The site on this YbgC/FadM family acyl-CoA thioesterase, from unclassified Campylobacteraceae, posed a problem of mixed chemistry: acidic, basic and nonpolar side chains lay close together on a set of strands and their adjoining loops. A nanobody was varied against this surface, with each mutant built on the running best and compared with it. Every structure and binding effect described here came from computation, and none was measured.

Target sequence: MKIRVYYKDTDCGGIVYHARYLDFCEMARSELFFSRGKSPTRDGCHFAIKKIEADYIAPAKLGEMLEVRTQPAQIKHTSFSLHHEIYRDEKLLFAMDIVLVNLCQDGRPHAIHEEDRAFFKQLMA

Starting nanobody: QVQLVESGGGLVQVGGSLRLSCVVSGSDFSRGVMGWYRQAPGKRREMVADISSRGYARYAGSVKGRFTISRDNAKKTSYLQMNNVKPEDTGVYYCRLIGADSYWGQGTQVTVSS

Predicted structure:
Amino acid sequence: MKIRVYYKDTDCGGIVYHARYLDFCEMARSELFFSRGKSPTRDGCHFAIKKIEADYIAPAKLGEMLEVRTQPAQIKHTSFSLHHEIYRDEKLLFAMDIVLVNLCQDGRPHAIHEEDRAFFKQLMA
Amino acid sequence: QVQLVESGGGLVQVGGSLRLSCVVSGSDFSRGVMGWYRQAPGKRREMVADISSRGYARYAGSVKGRFTISRDNAKKTSYLQMNNVKPEDTGVYYCRLIGADSYWGQGTQVTVSS
């Protein structure tokens, strides 16, 4: 997924604010569903972040074109993990591992629905 | 200064196996993505495989299931295990370190013969 850096993404120092990299990754992982006519929400459940581990390697600046690469890693009963990388051209700027849990209205983790599990397995193949 | 040194290239028979190594010096190997690329005569350099700092590997469709990329962060080394090689695998194999800057090795020749 390609994203241009706009003013709203930068701090007063002219570089991308650290939290915006997380938003870029969220846009990219949500687009895995939306671009295929699917939704990341199902039956009052959504995927909530359980854990993030991130490396800030080099800054991005206003007007730069970024590429977000999303790679599914593991599927468990109630959670799954992704690896995100953000590039400018062929330079790595940001890397992140994220664990998401299928969280429902009762505030508890539930088993990932079989349609979503099949979808993740297809993306992993 | 960053240096990448490939080794393990050579002549291999169709269906055979070969293991390439890339030793990296002068960089923060542990945070970079390691890649293997190849170039056949008259063709563009193409990605074969890459592996993230945390071990997430990606493969070109032409090598998926036959080649395995790995890395040893303690030794600052990336490996490409080439199994069941085919004539189309012939070419110069380059390792690449991708981080804040991008670096290439000098290449190692792999020749698949019948």

Residues were numbered sequentially along each chain, without an antibody numbering scheme.

G32F made the nanobody more likely to bind, by the model, and became the running best. In CDR1, Gly32 had made no persistent contact, whereas the phenyl ring rested against target Ile57. Burying this nonpolar surface may have outweighed losses in CDR2, where Ser52 left target His83, and Arg54 lost its packing with target Glu53 and its salt bridge to Asp55.

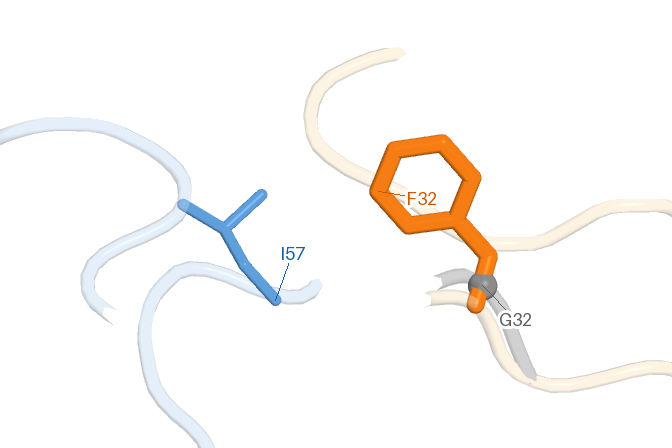
G32F beside target Ile57, with the old side chain in gray, the new one in orange and the target residue in blue. Only one of the repeated predictions is pictured each time, with dashes for its possible hydrogen bonds; only those that persist from model to model count as bonds in the text.

Y56R+R58Y was predicted to be far less likely to bind. In CDR2, Tyr56 had covered target Gln71, Ala73 and His83, while Arg58 had lain against target Arg69 despite their like charges. The mutant could not be placed reliably, and the effects of its two substitutions could not be separated.

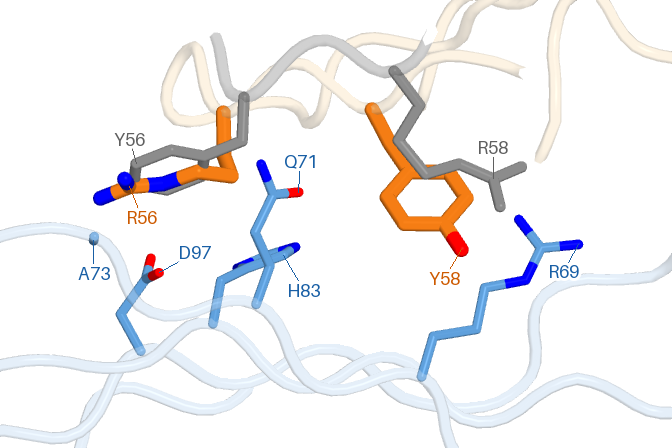
Y56R+R58Y with target Arg69, Gln71, Ala73, His83 and Asp97.

With S52D+G99H, modelled binding became much less likely. Binder Ser52 had grazed target His83 and Glu85, and binder Gly99 had formed a main-chain hydrogen bond with target Leu92. No dependable pose emerged. A carboxylate near a glutamate, or a bulky ring where two backbones met, could each have been responsible.

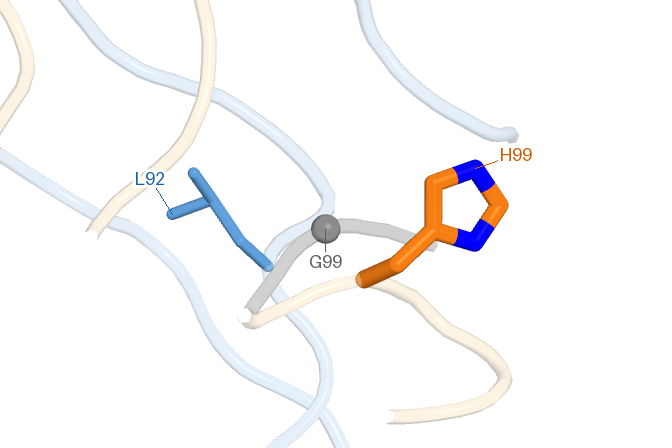
G99H near target Leu92, with the mutant superposed on the earlier design's pose.

The model rated R31K+I98N far less likely to bind. Binder Arg31 had formed a salt bridge with target Asp55, and Ile98 in CDR3 had lightly touched target Tyr87, Glu90 and Leu92. Lysine kept the charge without the guanidinium group, and asparagine made a nonpolar position polar, but the mutant's placement was too uncertain to show which mattered.

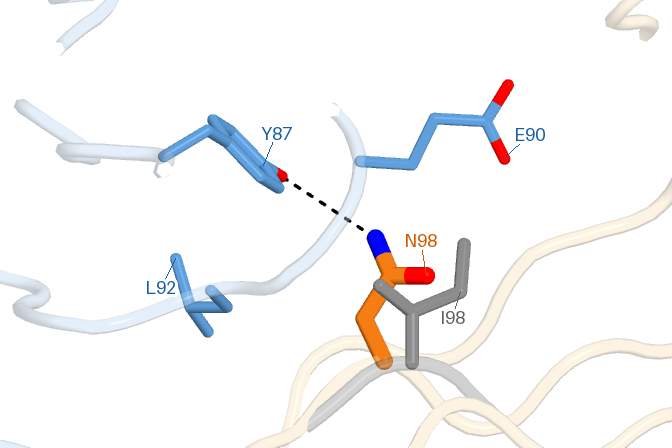
I98N with target Tyr87, Glu90 and Leu92.

R31S+I98L sharply lowered the predicted likelihood of binding. Serine removed the charge that had paired with target Asp55, while leucine changed only the branching at binder position 98. The lost charge was a plausible cause, although neither substitution was tested alone and no reliable complex was obtained.

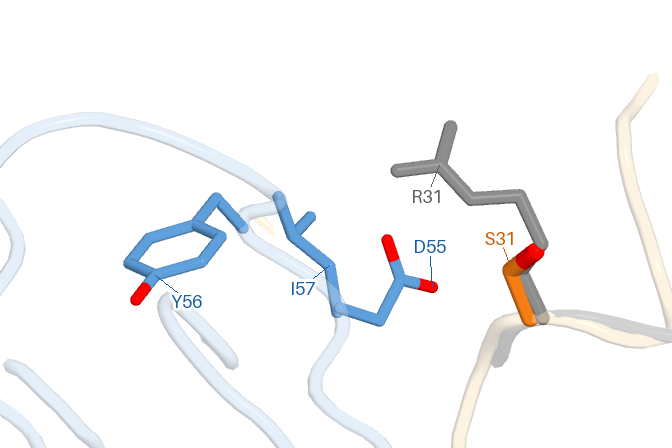
R31S near target Asp55, Tyr56 and Ile57, with the mutant overlaid on the earlier design's pose.

F32N was less likely to bind, by the model. The ring's contact with target Ile57 disappeared, and asparagine found no lasting partner. Binder Ser52, Arg54 and Ala57 regained contacts with target His83, Asp55 and Gln71, respectively, but these apparently did not make up for the nonpolar packing.

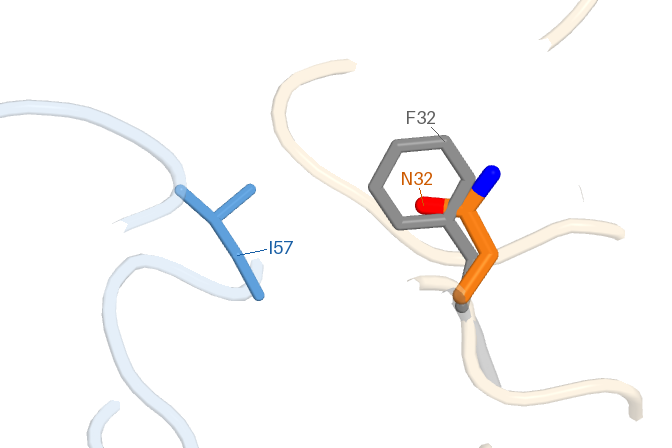
F32N beside target Ile57.

For Y56G+S102D, the computed chance of binding fell steeply. Glycine removed the ring that had lain over target Gln71, Ala73 and His83, whereas binder Ser102 had had no stable contact to lose. This suggested the missing tyrosine as the cause, though without a trustworthy pose the added negative charge could not be excluded.

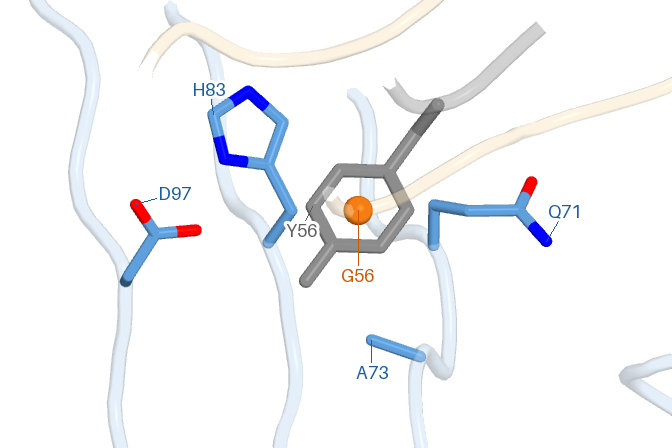
Y56G with target Gln71, Ala73, His83 and Asp97.

F32N+R58Y came out far less likely to bind in the prediction. It replaced the side chains that had met target Ile57 and Arg69, and the model settled on no clear arrangement. Since F32N alone had cost less, R58Y appeared to add to the damage.

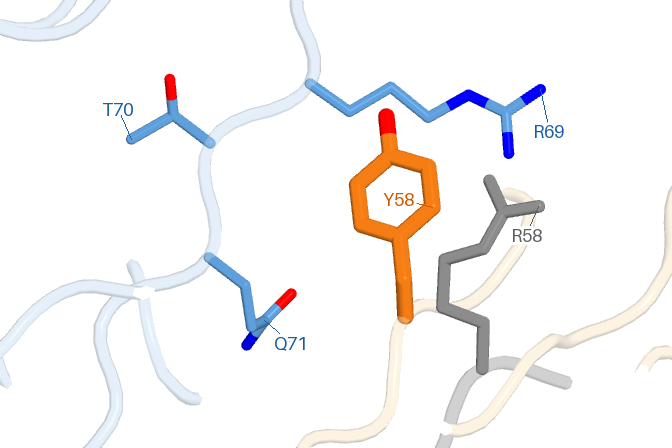
R58Y with target Arg69, Thr70 and Gln71.

Y56R alone left the nanobody much less likely to bind, according to the model. No convincing pose remained once the tyrosine over target Gln71, Ala73 and His83 was gone. A flexible, charged chain was probably a poor replacement for a flat ring on this patch, even with target Asp97 nearby.

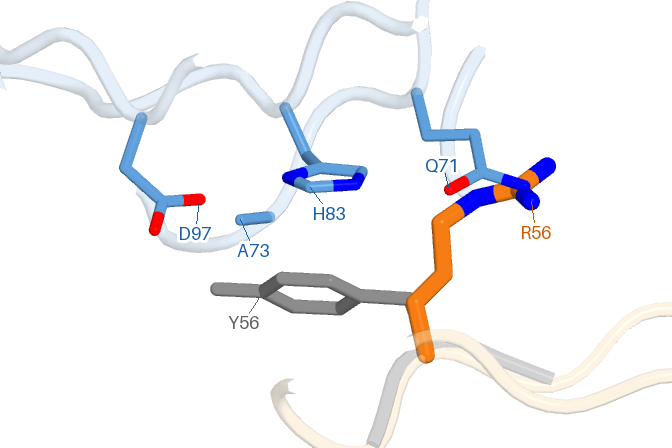
Y56R near target Gln71, Ala73, His83 and Asp97, with the mutant superposed on the earlier design's pose.

F32N+R54K reduced the modelled likelihood of binding. Binder Phe32 had contacted target Ile57, and binder Arg54 had formed salt bridges with target Glu53 and Asp97 while resting on His83. The new contacts could not be assigned with confidence, and because F32N was unfavorable by itself, the effect of lysine remained unresolved.

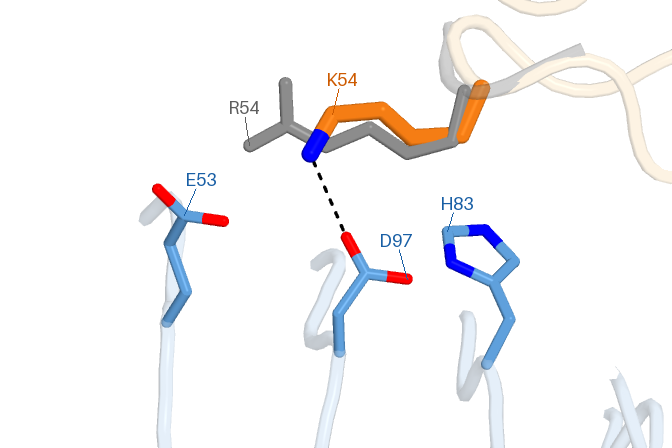
R54K with target Glu53, His83 and Asp97.

A100P+S102T was more likely to bind, by the model, and both substitutions joined G32F in the running best. In CDR3, Ala100 had only brushed target Ile57, Ala58, Lys91 and Leu92, whereas proline packed against Ile57. Binder Ser52 also returned to target His83. Thr102, like the serine it replaced, made no persistent contact. Proline may have added nonpolar surface and stiffened the loop, but its contribution was not isolated.

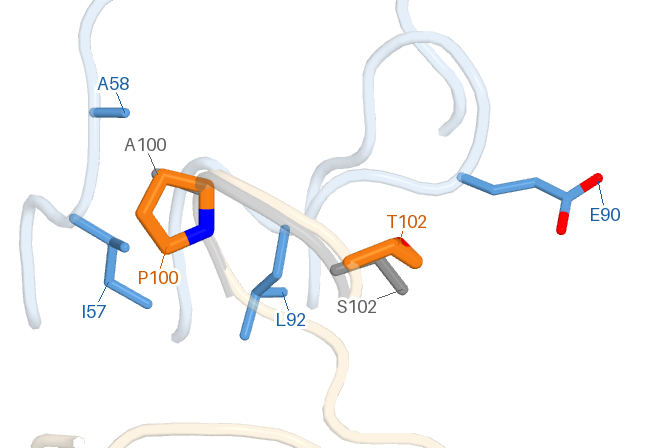
A100P+S102T with target Ile57, Ala58, Glu90 and Leu92.

S52Y made predicted binding less likely. Serine had packed only against target His83, while tyrosine also reached target Ala95 and hydrogen-bonded to Asp55. Its neighbors rearranged: binder Arg31 exchanged its salt bridge with target Asp55 for a hydrogen bond to the backbone of target Tyr56, and binder Arg54 gained a bridge to Asp55 but stopped packing against target Asp97. These mixed changes did not clearly explain the decline.

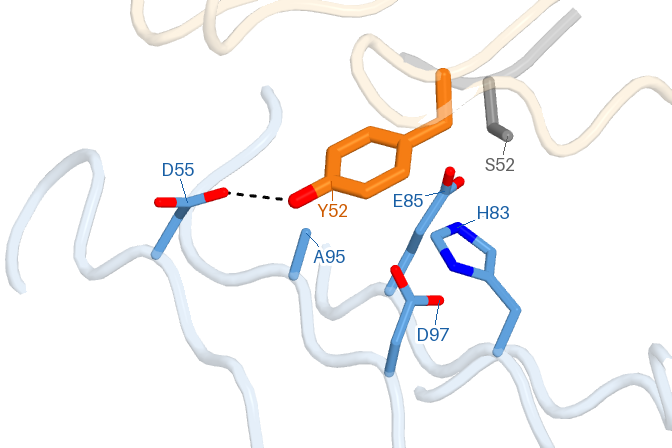
S52Y with target Asp55, His83, Glu85, Ala95 and Asp97.

The model found F32D+P100A less likely to bind. Both binder positions lost their packing against target Ile57, with aspartate making no lasting contact and alanine only glancing ones. Binder Arg31 and Arg54 gained contacts with target Asp55, as did binder Tyr56 with target Asp97, but these seemingly could not offset uncovering the isoleucine.

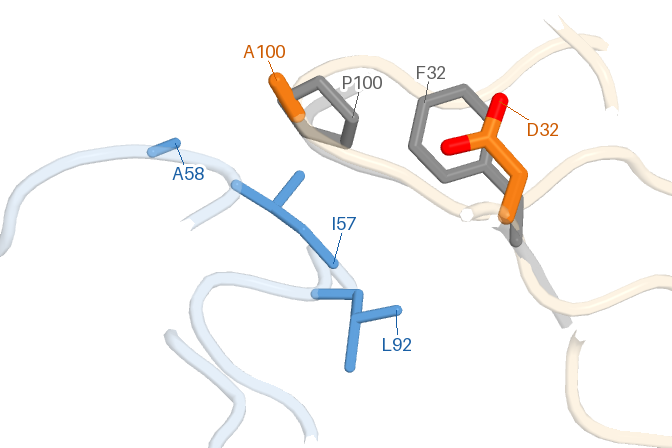
F32D+P100A with target Ile57, Ala58 and Leu92.

S52Y+A57P raised the computed likelihood of binding and was carried forward as the running best. Where serine had met only target His83, Tyr52 packed against His83, Leu92 and Ala95 and hydrogen-bonded to Asp55. Binder Ala57 had lacked a stable contact, but the Pro57 backbone hydrogen-bonded to target Gln71. Binder Arg54 gained packing with target Glu53 and a hydrogen bond to its backbone, and binder Arg31 settled against target Asp55. Packing was lost between binder Phe32 and target Ile57, and between binder Arg54 and target Asp97. Because S52Y alone had been unfavorable on the same background, proline made the difference, perhaps by holding CDR2 in a shape that accommodated the tyrosine.

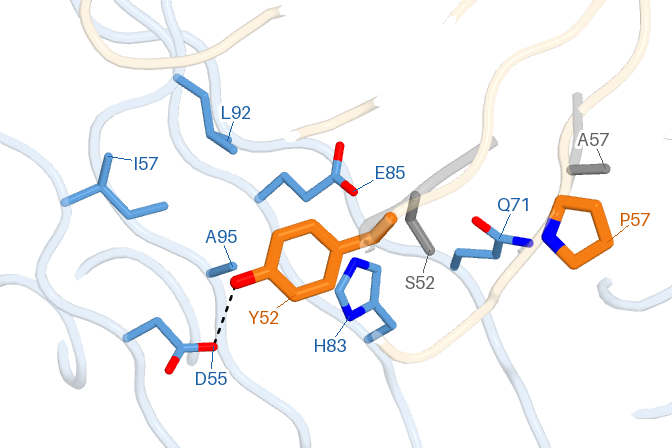
S52Y+A57P with target Asp55, Ile57, Gln71, His83, Glu85, Leu92 and Ala95.

R58M+P100N was far less likely to bind, by the model. Binder Arg58 had rested on target Gln71 near Arg69, and binder Pro100 on target Ile57 and Ala58. The mutant had no well-defined pose. Any relief of charge repulsion by methionine was presumably outweighed by the loss of the arginine's packing, the proline ring or both.

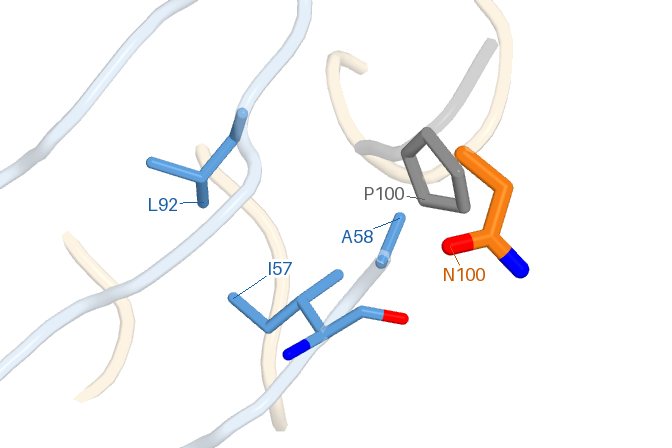
P100N near target Ile57, Ala58 and Leu92, with the mutant overlaid on the earlier design's pose.

After R54E, binding was predicted to be much less likely. The arginine had formed salt bridges with target Glu53, Asp55 and Asp97, a cluster expected to repel glutamate. The nanobody adopted a different pose, in which Glu54 paired with target Lys91 and met target Ile57 through packing and a main-chain hydrogen bond.

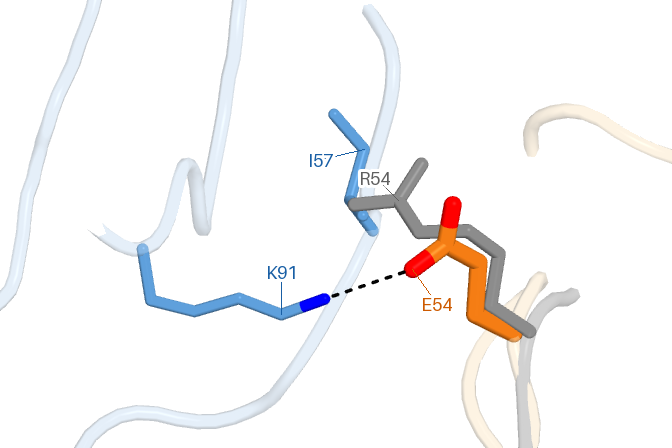
R54E with target Ile57 and Lys91, with the previous binder superposed on the new pose.

Y52V+Y56W greatly reduced the modelled chance of binding. Valine still touched target His83, but lost the packing with Leu92 and Ala95 and the hydrogen bond to Asp55. Tryptophan kept target Ala73 and His83 but neither packed against nor hydrogen-bonded to Asp97. Binder Arg31 and Arg54 also lost contacts with target Asp55 and Glu53, respectively, although Arg54 gained packing with target Asp97 and binder Lys64 with target Ala125. Removing both hydroxyls from the acidic cluster was a likely cause, with each one's share unknown.

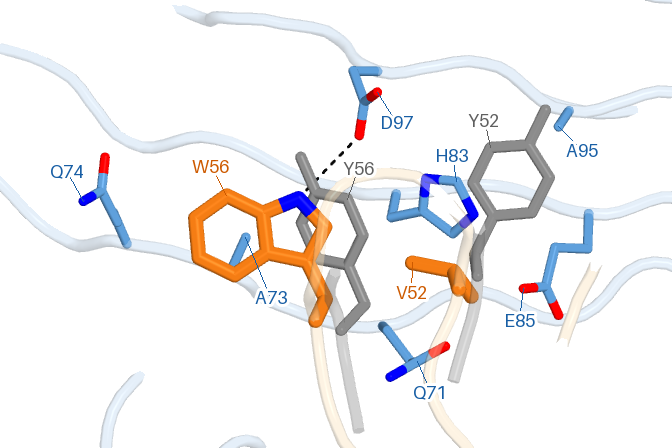
Y52V+Y56W with target Gln71, Ala73, Gln74, His83, Glu85, Ala95 and Asp97.

By the model, R58H+I98M was far less likely to bind. Histidine shortened the side chain that had lain on target Gln71, and methionine replaced a branched residue at the edge of target Tyr87, Glu90 and Leu92. No reliable pose was found, and these modest earlier contacts did not account for so large a drop.

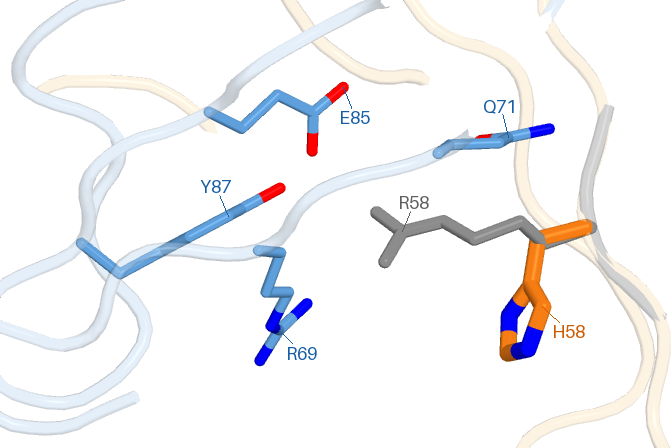
R58H near target Arg69, Gln71, Glu85 and Tyr87, with the mutant superposed on the earlier design's pose.

R58Y alone was predicted to be less likely to bind. Tyrosine kept the packing with target Gln71, added packing with target Arg69 and removed the like-charge pairing. The contacts therefore offered no explanation for the outcome.

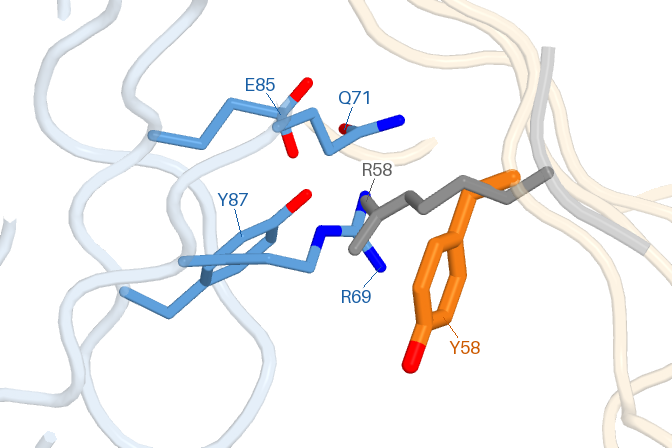
R58Y with target Arg69, Gln71, Glu85 and Tyr87.

The best design overall was G32F+S52Y+A57P+A100P+S102T. By the model it was far more likely to bind than the starting nanobody, and its interface was predicted with moderate confidence.

Final nanobody: QVQLVESGGGLVQVGGSLRLSCVVSGSDFSRFVMGWYRQAPGKRREMVADIYSRGYPRYAGSVKGRFTISRDNAKKTSYLQMNNVKPEDTGVYYCRLIGPDTYWGQGTQVTVSS

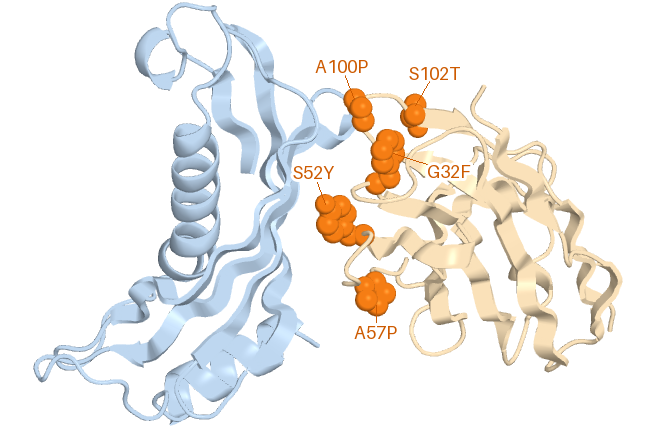
The whole final complex, with the target in pale blue, the binder in pale orange and side chains that differ from the start as orange spheres.

Taken together, the predictions favored a binder that met the target's acidic cluster of Glu53, Asp55 and Asp97 with positive charge and hydrogen-bond donors. CDR2 supplied these through Arg54, flanked by Tyr52 and Tyr56, whose rings covered target His83 and nearby nonpolar residues. Tyr52 was favored only together with Pro57. At target Ile57, the predictions favored nonpolar cover, supplied first by binder Phe32 and in the final complex by Pro100 and the side chain of Arg31. Binder Lys64, Arg96 and Gly99 kept polar contacts with target Ala125, Glu90 and Leu92, respectively, although none was tested alone.

The predictions disfavored an acid at binder position 54, arginine in place of Tyr56 and a small polar residue at position 32. Every mutant that altered binder Arg31 or Ile98 also fared poorly, though always with a second substitution present. They favored keeping Arg58 despite its proximity to target Arg69, since no mutant that removed this apparent repulsion improved modelled binding.